# Mutational analysis of a minibinder against a tail assembly chaperone

The target is a tail assembly chaperone from Burkholderiaceae, or possibly one domain of it.

Target sequence: MPILSKATKGAILSAPHLKTETVDVPEWGDGVAVIVSEMSGLARDAYYAKHKADDKDVPISAVQADLLLVTVVDESGTQVLDESDIEALRAQGSAALDRVADAAMRINGMKPGAVEGAAKNSGAATSGASGSDSLPVSGSQ

Starting minibinder, 63 residues: SEPIDISNMTIREAIDLLVEELKRVEGWSEERAKEFLEKQDPVSIIAFLLEEYPFLRELRRRR

Predicted complex (target, then binder):
């Protein structure tokens, strides 16, 4: 595997290198599935600019719909949803929206902090410094 | 017995529910729970609902 260099950067960076995952959505019909993708750094910046921490009046389904707009792609990696689809997406049942949004959050590293993940994977408590503001674990008196 | 429709729940309303769960399950004070959750962006609030507090998912039992 080549190292990124002045000689190789043109070939390596000519296309995005984004992971994808296929998610079945049987609620939308037999055999229906969506592909969720990592966001580019640019898309991620734009998404968080829209959904800042102090924006608490936004509906859950609107946040999920906006996430799908930037993460759902076709087999070529092209986004397939746009602003005109938000109303239709928000009209769908929560089970389907939750499943697709959960996959989109997972593939984009938007899930709760590493402390909970490390404990679940290893079966041992982890005292790592980063991720200290994750959802608190039980055991506080 | 009447189901609670949370399909149009706002992030603020979700925070209110998560505050009650943190008080019940973790024993946090209301002030501590609110202070923690108010710092979180909307995607993190949704992640808490979907991963850590499945009880709240059951409140979203219809569409």
């Amino acid at each position: 595997m080549p190292i990124l260099s002045k000689a190789t950067k043109g070939a390596i960076l000519s296309a995005p290198h984004l992971k994808t995952e296929t998610v079945d959505v049987p609620e939308w019909g037999d055999g229906v599935a969506v592909i969720v993708s990592e966001m580019s750094g640019l898309a991620r910046d734009a998404y968080y600019a829209k959904h800042k921490a102090d924006d608490k009046d936004v509906p859950i389904s609107a946040v999920q719909a906006d996430l799908l707009l930037v993460t759902v792609v076709d087999e070529s990696g092209t986004q397939v949803l746009d602003e005109s689809d938000i109303e239709a997406l928000r009209a769908q049942g929560s089970a389907a929206l939750d499943r697709v949004a959960d996959a989109a959050m997972r593939i984009n590293g938007m899930k709760p902090g590493a402390v909970e993940g490390a404990a679940k994977n290893s079966g041992a408590a982890t005292s790592g410094a980063s991720g200290s503001d994750s959802l608190p674990v039980s055991g506080s008196q | 017995s009447e189901p609670i429709d949370i399909s149009n729940m706002t992030i603020r309303e979700a925070i209110d529910l998560l505050v009650e769960e943190l008080k019940r399950v973790e024993g946090w004070s209301e002030e501590r729970a609110k202070e923690f959750l108010e710092k979180q962006d909307p995607v993190s609030i949704i992640a808490f609902l979907l991963e850590e507090y499945p009880f709240l998912r059951e409140l979203r039992r219809r569409r």

The site combines loops and helices. Binder Met9, Ile11 and Arg12 form backbone hydrogen bonds along the target stretch from Lys56 to Ile60. Binder helix 3 lies against a largely hydrophobic surface that includes target Tyr47, Val63, Met105 and Pro112, bordered by the acidic Asp98 and Asp102.

All structures and effects on binding described here come from computation, not experiment. Each variant is made from the baseline, the best design so far, and compared with it.

## F36P

F36P leaves predicted binding about the same and is not kept. Neither residue makes a steady target contact from this position in binder helix 2, although the pose shifts and binder Ile11 loses its backbone hydrogen bond with target Lys56.

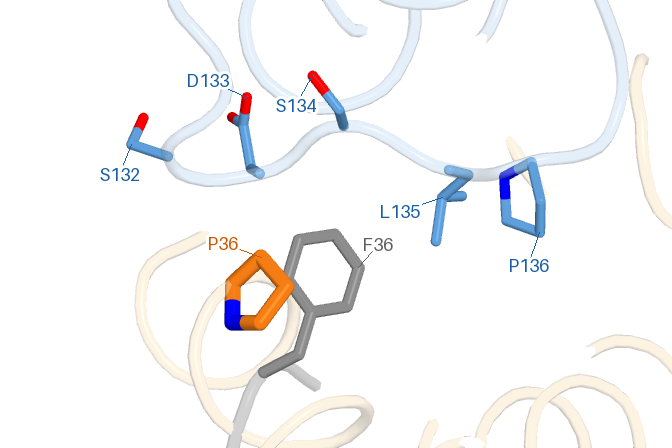
F36P near target Ser132 to Pro136, with the old side chain gray, the new one orange and target residues blue. The close-ups each come from a single predicted structure, whose polar contacts are dashed; a bond that most other predictions lack is treated as absent in the text.

## P3E/K39A/E52N

With P3E/K39A/E52N, predicted affinity is essentially unchanged, and the baseline stands. Binder position 3 stays off the interface, and position 39 still only grazes target Ala53. E52N removes a negative charge near target Glu116, and binder Ser44 gains contact with target Pro112, without evident net benefit.

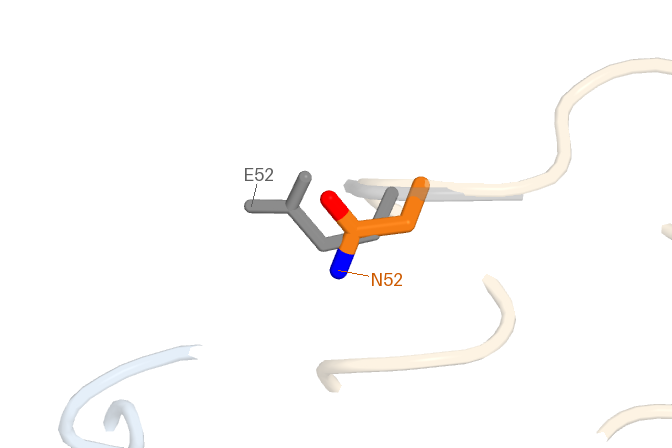
E52N, with the old binder laid onto the new pose and no target residue close enough to draw.

## I6P

I6P is predicted to stabilize the complex and is carried forward. Neither side chain contacts the target steadily, so the effect appears indirect, perhaps through proline stiffening the binder's opening loop. Binder Arg60 gains a hydrogen bond to target Gln64 and contact with Ser94, while binder Ile11 loses its backbone bond with target Lys56.

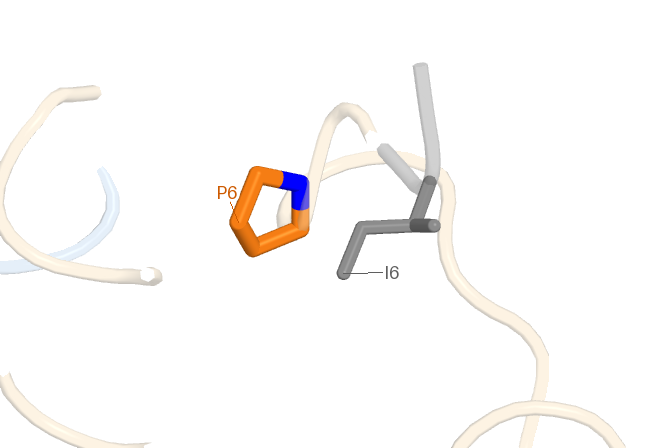
I6P, with no target residue near enough to show.

## S7H/E38Q/L50S

S7H/E38Q/L50S has little effect on predicted binding and is set aside. Binder position 50 trades packing against target Asp98 for a hydrogen bond to Asp102. Binder Gln38 preserves the bond to target Lys56, as expected for one made through the backbone, and binder His7 finds no partner. The pose shifts, with gains and losses elsewhere that may cancel.

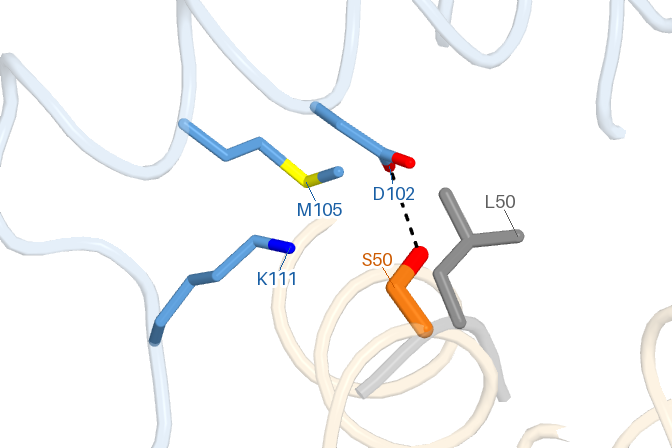
L50S with target Asp102, Met105 and Lys111, the old binder overlaid on the new pose.

## E52N/R60T

The modelled interface improves with E52N/R60T, which becomes the baseline. Binder Thr60 gives up all of arginine's contacts, including the salt bridge to target Asp98 and the hydrogen bond to Gln64. Position 52 has no steady contact before or after.

In the shifted pose, binder Asn8 hydrogen-bonds to target Arg90, and binder Val43 and Arg57 meet target Tyr48 and Ile60, respectively. This reseating may outweigh the losses, though neither mutation is tested alone.

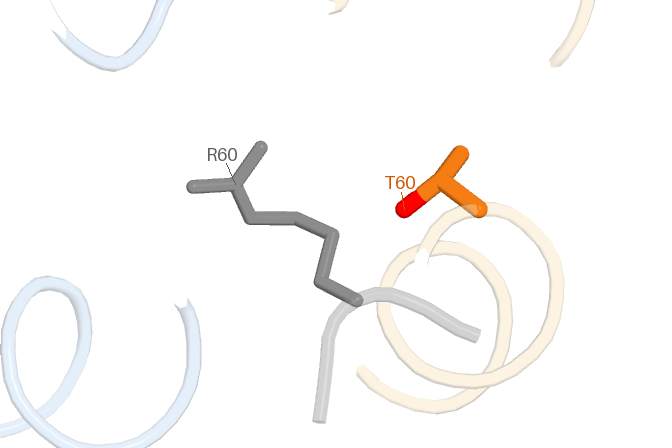
R60T, with the old binder superposed on the new pose and no target residue in drawing range.

## E2H/F48Y

Predicted affinity holds level with E2H/F48Y, so neither mutation is retained. Binder position 2 remains free of the target. The aromatic ring at binder position 48 switches from target Leu135 to Pro112, exchanging one nonpolar partner for another.

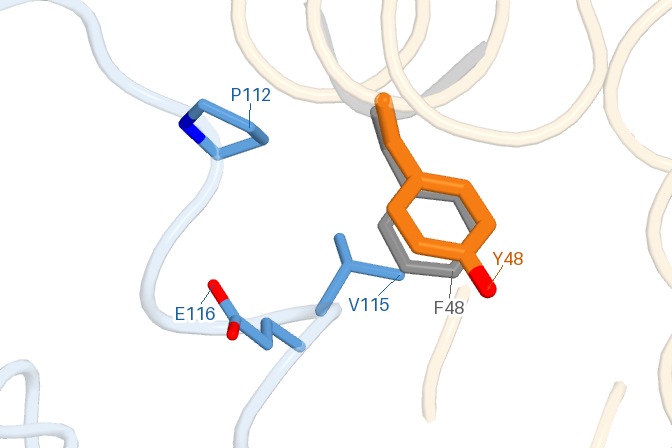
F48Y with target Pro112, Val115 and Glu116, the old binder laid onto the new pose.

## T10L/L50M

T10L/L50M is predicted to bind about as well as the baseline, which stays. Binder Leu10 keeps threonine's contacts with target Val58 and Pro59 but not Asp57, and binder Met50 rests on target Asp98 as leucine does. Added contacts with target Pro112 and Val115 bring no clear advantage.

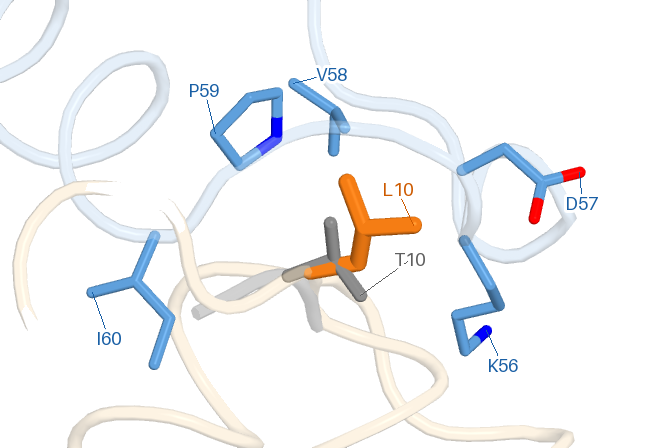
T10L beside target Lys56 to Ile60, the old binder overlaid on the new pose.

## K39A/D41L

K39A/D41L is predicted to destabilize the complex severely and is discarded. In the baseline, binder Asp41 lies against target Tyr48, and binder Lys39 only brushes target Ala53. The variant cannot be placed reliably, so its contacts are unknown. The earlier tolerance of K39A suggests, without proving it, that leucine is a poor fit just before binder helix 3.

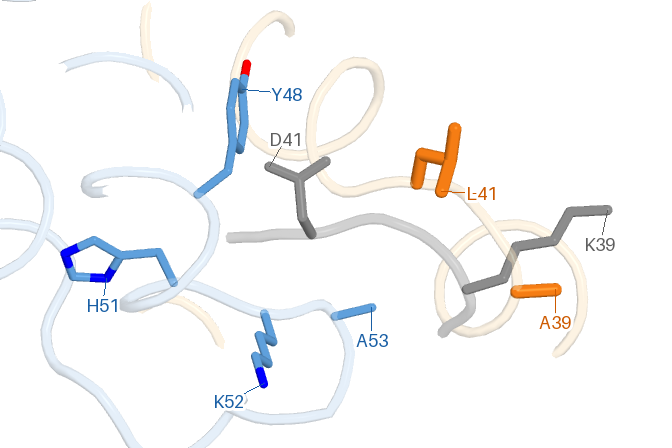
D41L and K39A laid onto the earlier pose, with target Tyr48, His51, Lys52 and Ala53.

## I46Q/R61F

Predicted binding is weaker with I46Q/R61F, and the pair is dropped. Binder Ile46 sits among target Ile60, Val63 and Met105; glutamine hydrogen-bonds to target Gln64 but loses Val63. Binder Phe61 forfeits arginine's hydrogen bond to target Ser94 and contact with Ala95. Either a polar amide in a hydrophobic patch or the missing arginine could be responsible.

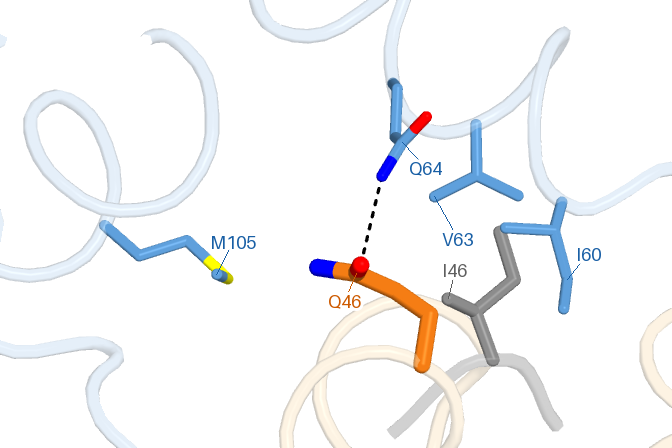
I46Q among target Ile60, Val63, Gln64 and Met105.

## I11V/L50F

The modelled interface deteriorates with I11V/L50F, which is not adopted. At the start of binder helix 1, the shorter Val11 keeps its backbone bond with target Val58 but no longer reaches Ile60 or Val63. Binder Phe50 adds contact with target Ile60, which binder Arg57 loses as the pose shifts. Looser packing at 11 or extra bulk at 50 may explain the decline.

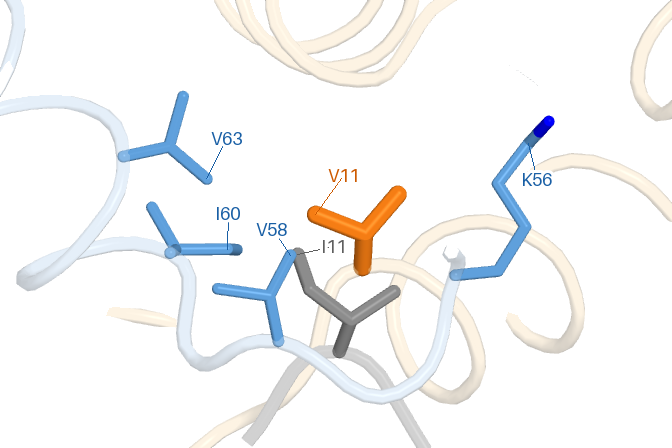
I11V with target Lys56, Val58, Ile60 and Val63.

## L50M

L50M alone makes no appreciable difference to predicted affinity and is not kept. Methionine, similarly nonpolar, takes over leucine's contact with target Asp98. The pose moves, and binder Ala47 loses touch with target Met105.

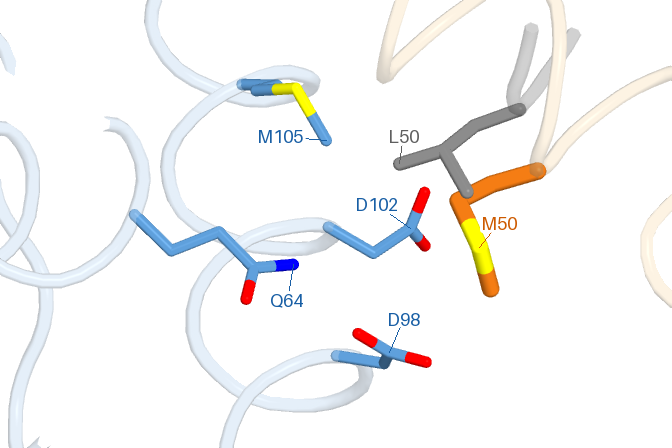
L50M with target Gln64, Asp98, Asp102 and Met105.

## V43I

V43I is predicted to bind much like the baseline, which is retained. The larger side chain in binder helix 3 keeps its contacts with target Tyr47, Tyr48 and Met105 and also reaches Val63 and Leu67. This hydrophobic pocket seems to accept the extra carbon without rewarding it.

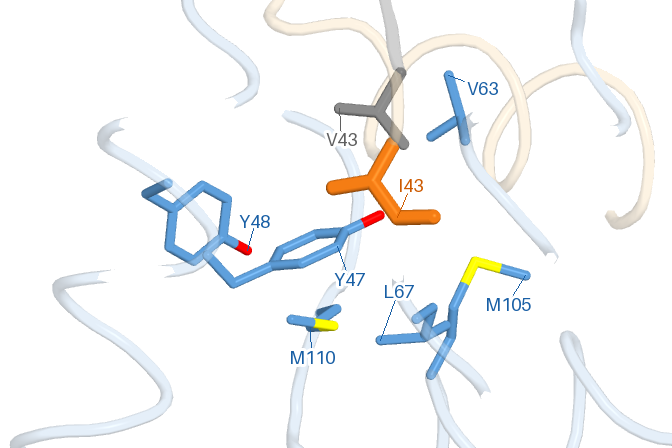
V43I among target Tyr47, Tyr48, Val63, Leu67, Met105 and Met110.

## D5G/E38Y

With D5G/E38Y, the modelled interface neither improves nor deteriorates, and the baseline stands. Binder position 5 has no steady partner either way. Binder Tyr38 adds packing to the existing hydrogen bond with target Lys56, and binder Ile11 regains its backbone bond there. Lost contacts with target Pro59 and Ile60 may offset these gains.

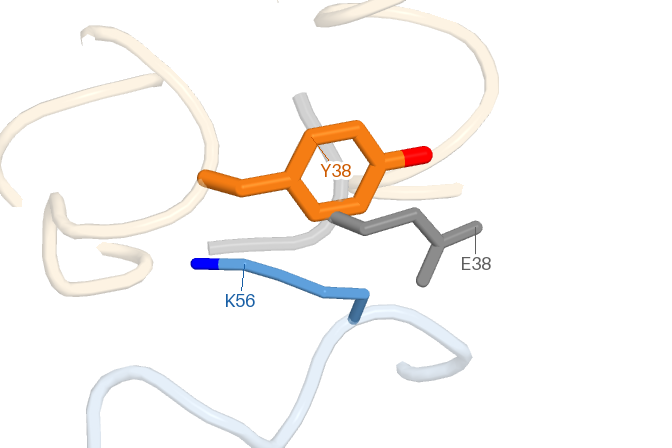
E38Y beside target Lys56.

## F36W/S44E/F55Y

Predicted affinity is higher with F36W/S44E/F55Y, and all three mutations are carried forward. The pose shifts, and binder position 36 moves from target Pro136 to Pro112. Binder Glu44 also settles against that proline, which serine only skims, while position 55 stays off the target. Fuller cover of the nonpolar proline ring is a plausible cause, but the mutations' contributions cannot be separated.

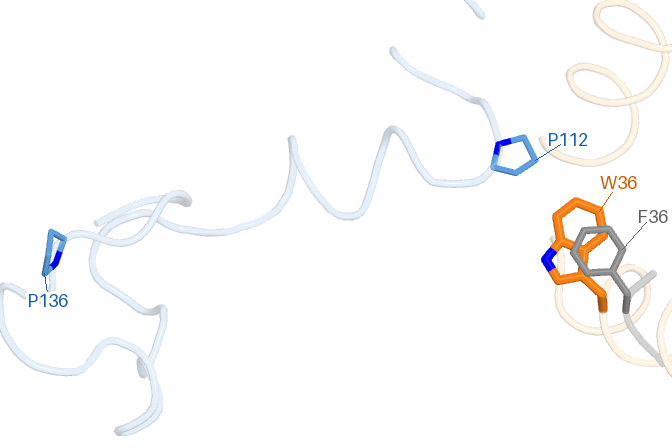
F36W with target Pro112 and Pro136.

## D41P/F48L

D41P/F48L is predicted to bind better and becomes the baseline. Binder Pro41 stays against target Tyr48 but gives up aspartate's packing and hydrogen bond with Ala53. Binder Leu48 maintains the contact with target Pro112. Elsewhere, binder Glu44 now touches and hydrogen-bonds to target Tyr48, and binder Leu50 reaches target Asp102.

Proline may organize the start of helix 3 in a way that leucine at position 41 cannot, although neither replacement is tested alone.

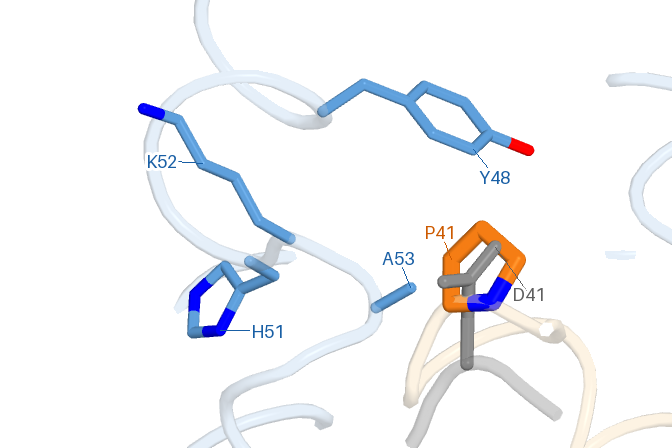
D41P with target Tyr48, His51, Lys52 and Ala53.

## S7A/E21M

S7A/E21M lowers predicted affinity and is rejected. Binder Ala7 retains the backbone hydrogen bond to target Ser61 and adds contact with Ser94, while position 21 remains outside the interface. These local contacts do not explain the result. The shifted pose might, since binder Ile45 and Arg57 lose their packing against target Lys56 and Ile60, respectively.

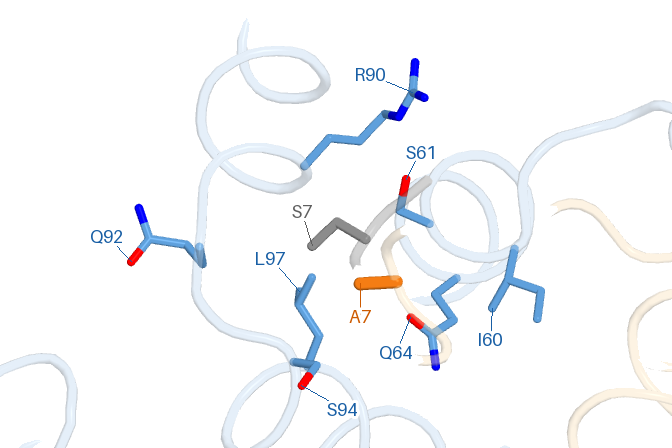
S7A with nearby target residues, including Ser61, Arg90 and Ser94.

## I11V/I15Y/A47R

I11V/I15Y/A47R is predicted to bind worse, leaving the baseline in place. Binder Val11 loses target Val63, while binder Tyr15 keeps the contact with target Lys56. Binder Arg47 extends beyond alanine's contact with target Met105 to Arg106, Met110 and Pro112, and hydrogen-bonds to the target backbone. These additions may not repay the lost packing, or may bring like charges too close.

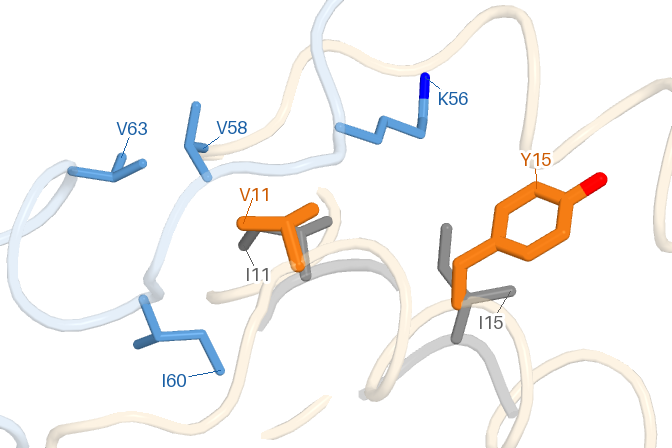
I11V and I15Y with target Lys56, Val58, Ile60 and Val63.

## D5R/S7A/L50M

Predicted binding is far weaker with D5R/S7A/L50M, which is discarded. Binder position 5 goes from no steady contact to grazing target Ser94 and Asp98. Binder Ala7 loses the bond to target Ser61, and binder Met50 keeps target Asp98 but loses Asp102. L50M alone is neutral on an earlier baseline, and these modest changes do not account for so large a drop.

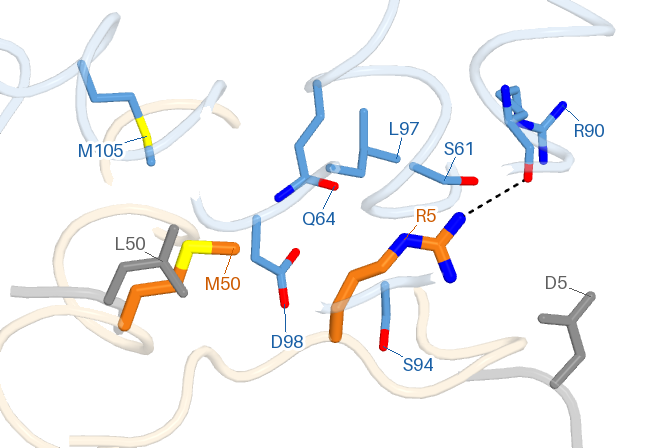
L50M and D5R with target residues including Ser61, Ser94, Asp98 and Met105.

## Final design: I6P/F36W/D41P/S44E/F48L/E52N/F55Y/R60T

The best design overall is the baseline established by D41P/F48L. It is predicted to bind far better than the starting minibinder, and its interface is modelled with confidence.

Final sequence: SEPIDPSNMTIREAIDLLVEELKRVEGWSEERAKEWLEKQPPVEIIALLLENYPYLRELTRRR

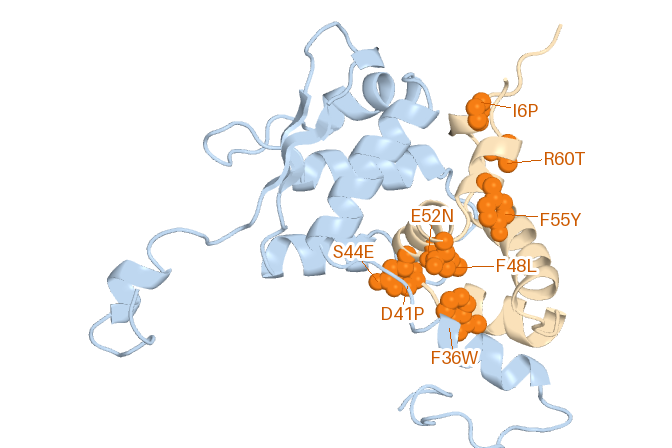
The final complex, with the target pale blue, the binder pale orange and side chains that differ from the start as orange spheres.

## What the predictions favor

The predictions favor a binder that pairs its backbone with target Lys56 to Ile60 through positions 9, 11 and 12, and fills the adjacent hydrophobic surface with aliphatic side chains. Binder Ile11 and Ile46 cover target Ile60 and Val63, while valine or isoleucine at 43 meets target Tyr47, Tyr48 and Met105.

Around this core, the preferred design sets binder Trp36, Glu44 and Leu48 against target Pro112, with the glutamate also hydrogen-bonding to target Tyr48. Prolines occupy binder loop positions 6 and 41. Binder Arg57 and Arg61 form salt bridges with target Asp98, whereas arginine at 60 is dispensable. Leucine suffices at binder position 50.

Changes to avoid, all inferred from combined mutations, include shortening binder Ile11, making position 46 polar, replacing Arg61, and introducing Leu41, Arg47, Phe50, Ala7 or Arg5. Extra contacts alone do not reliably raise predicted affinity.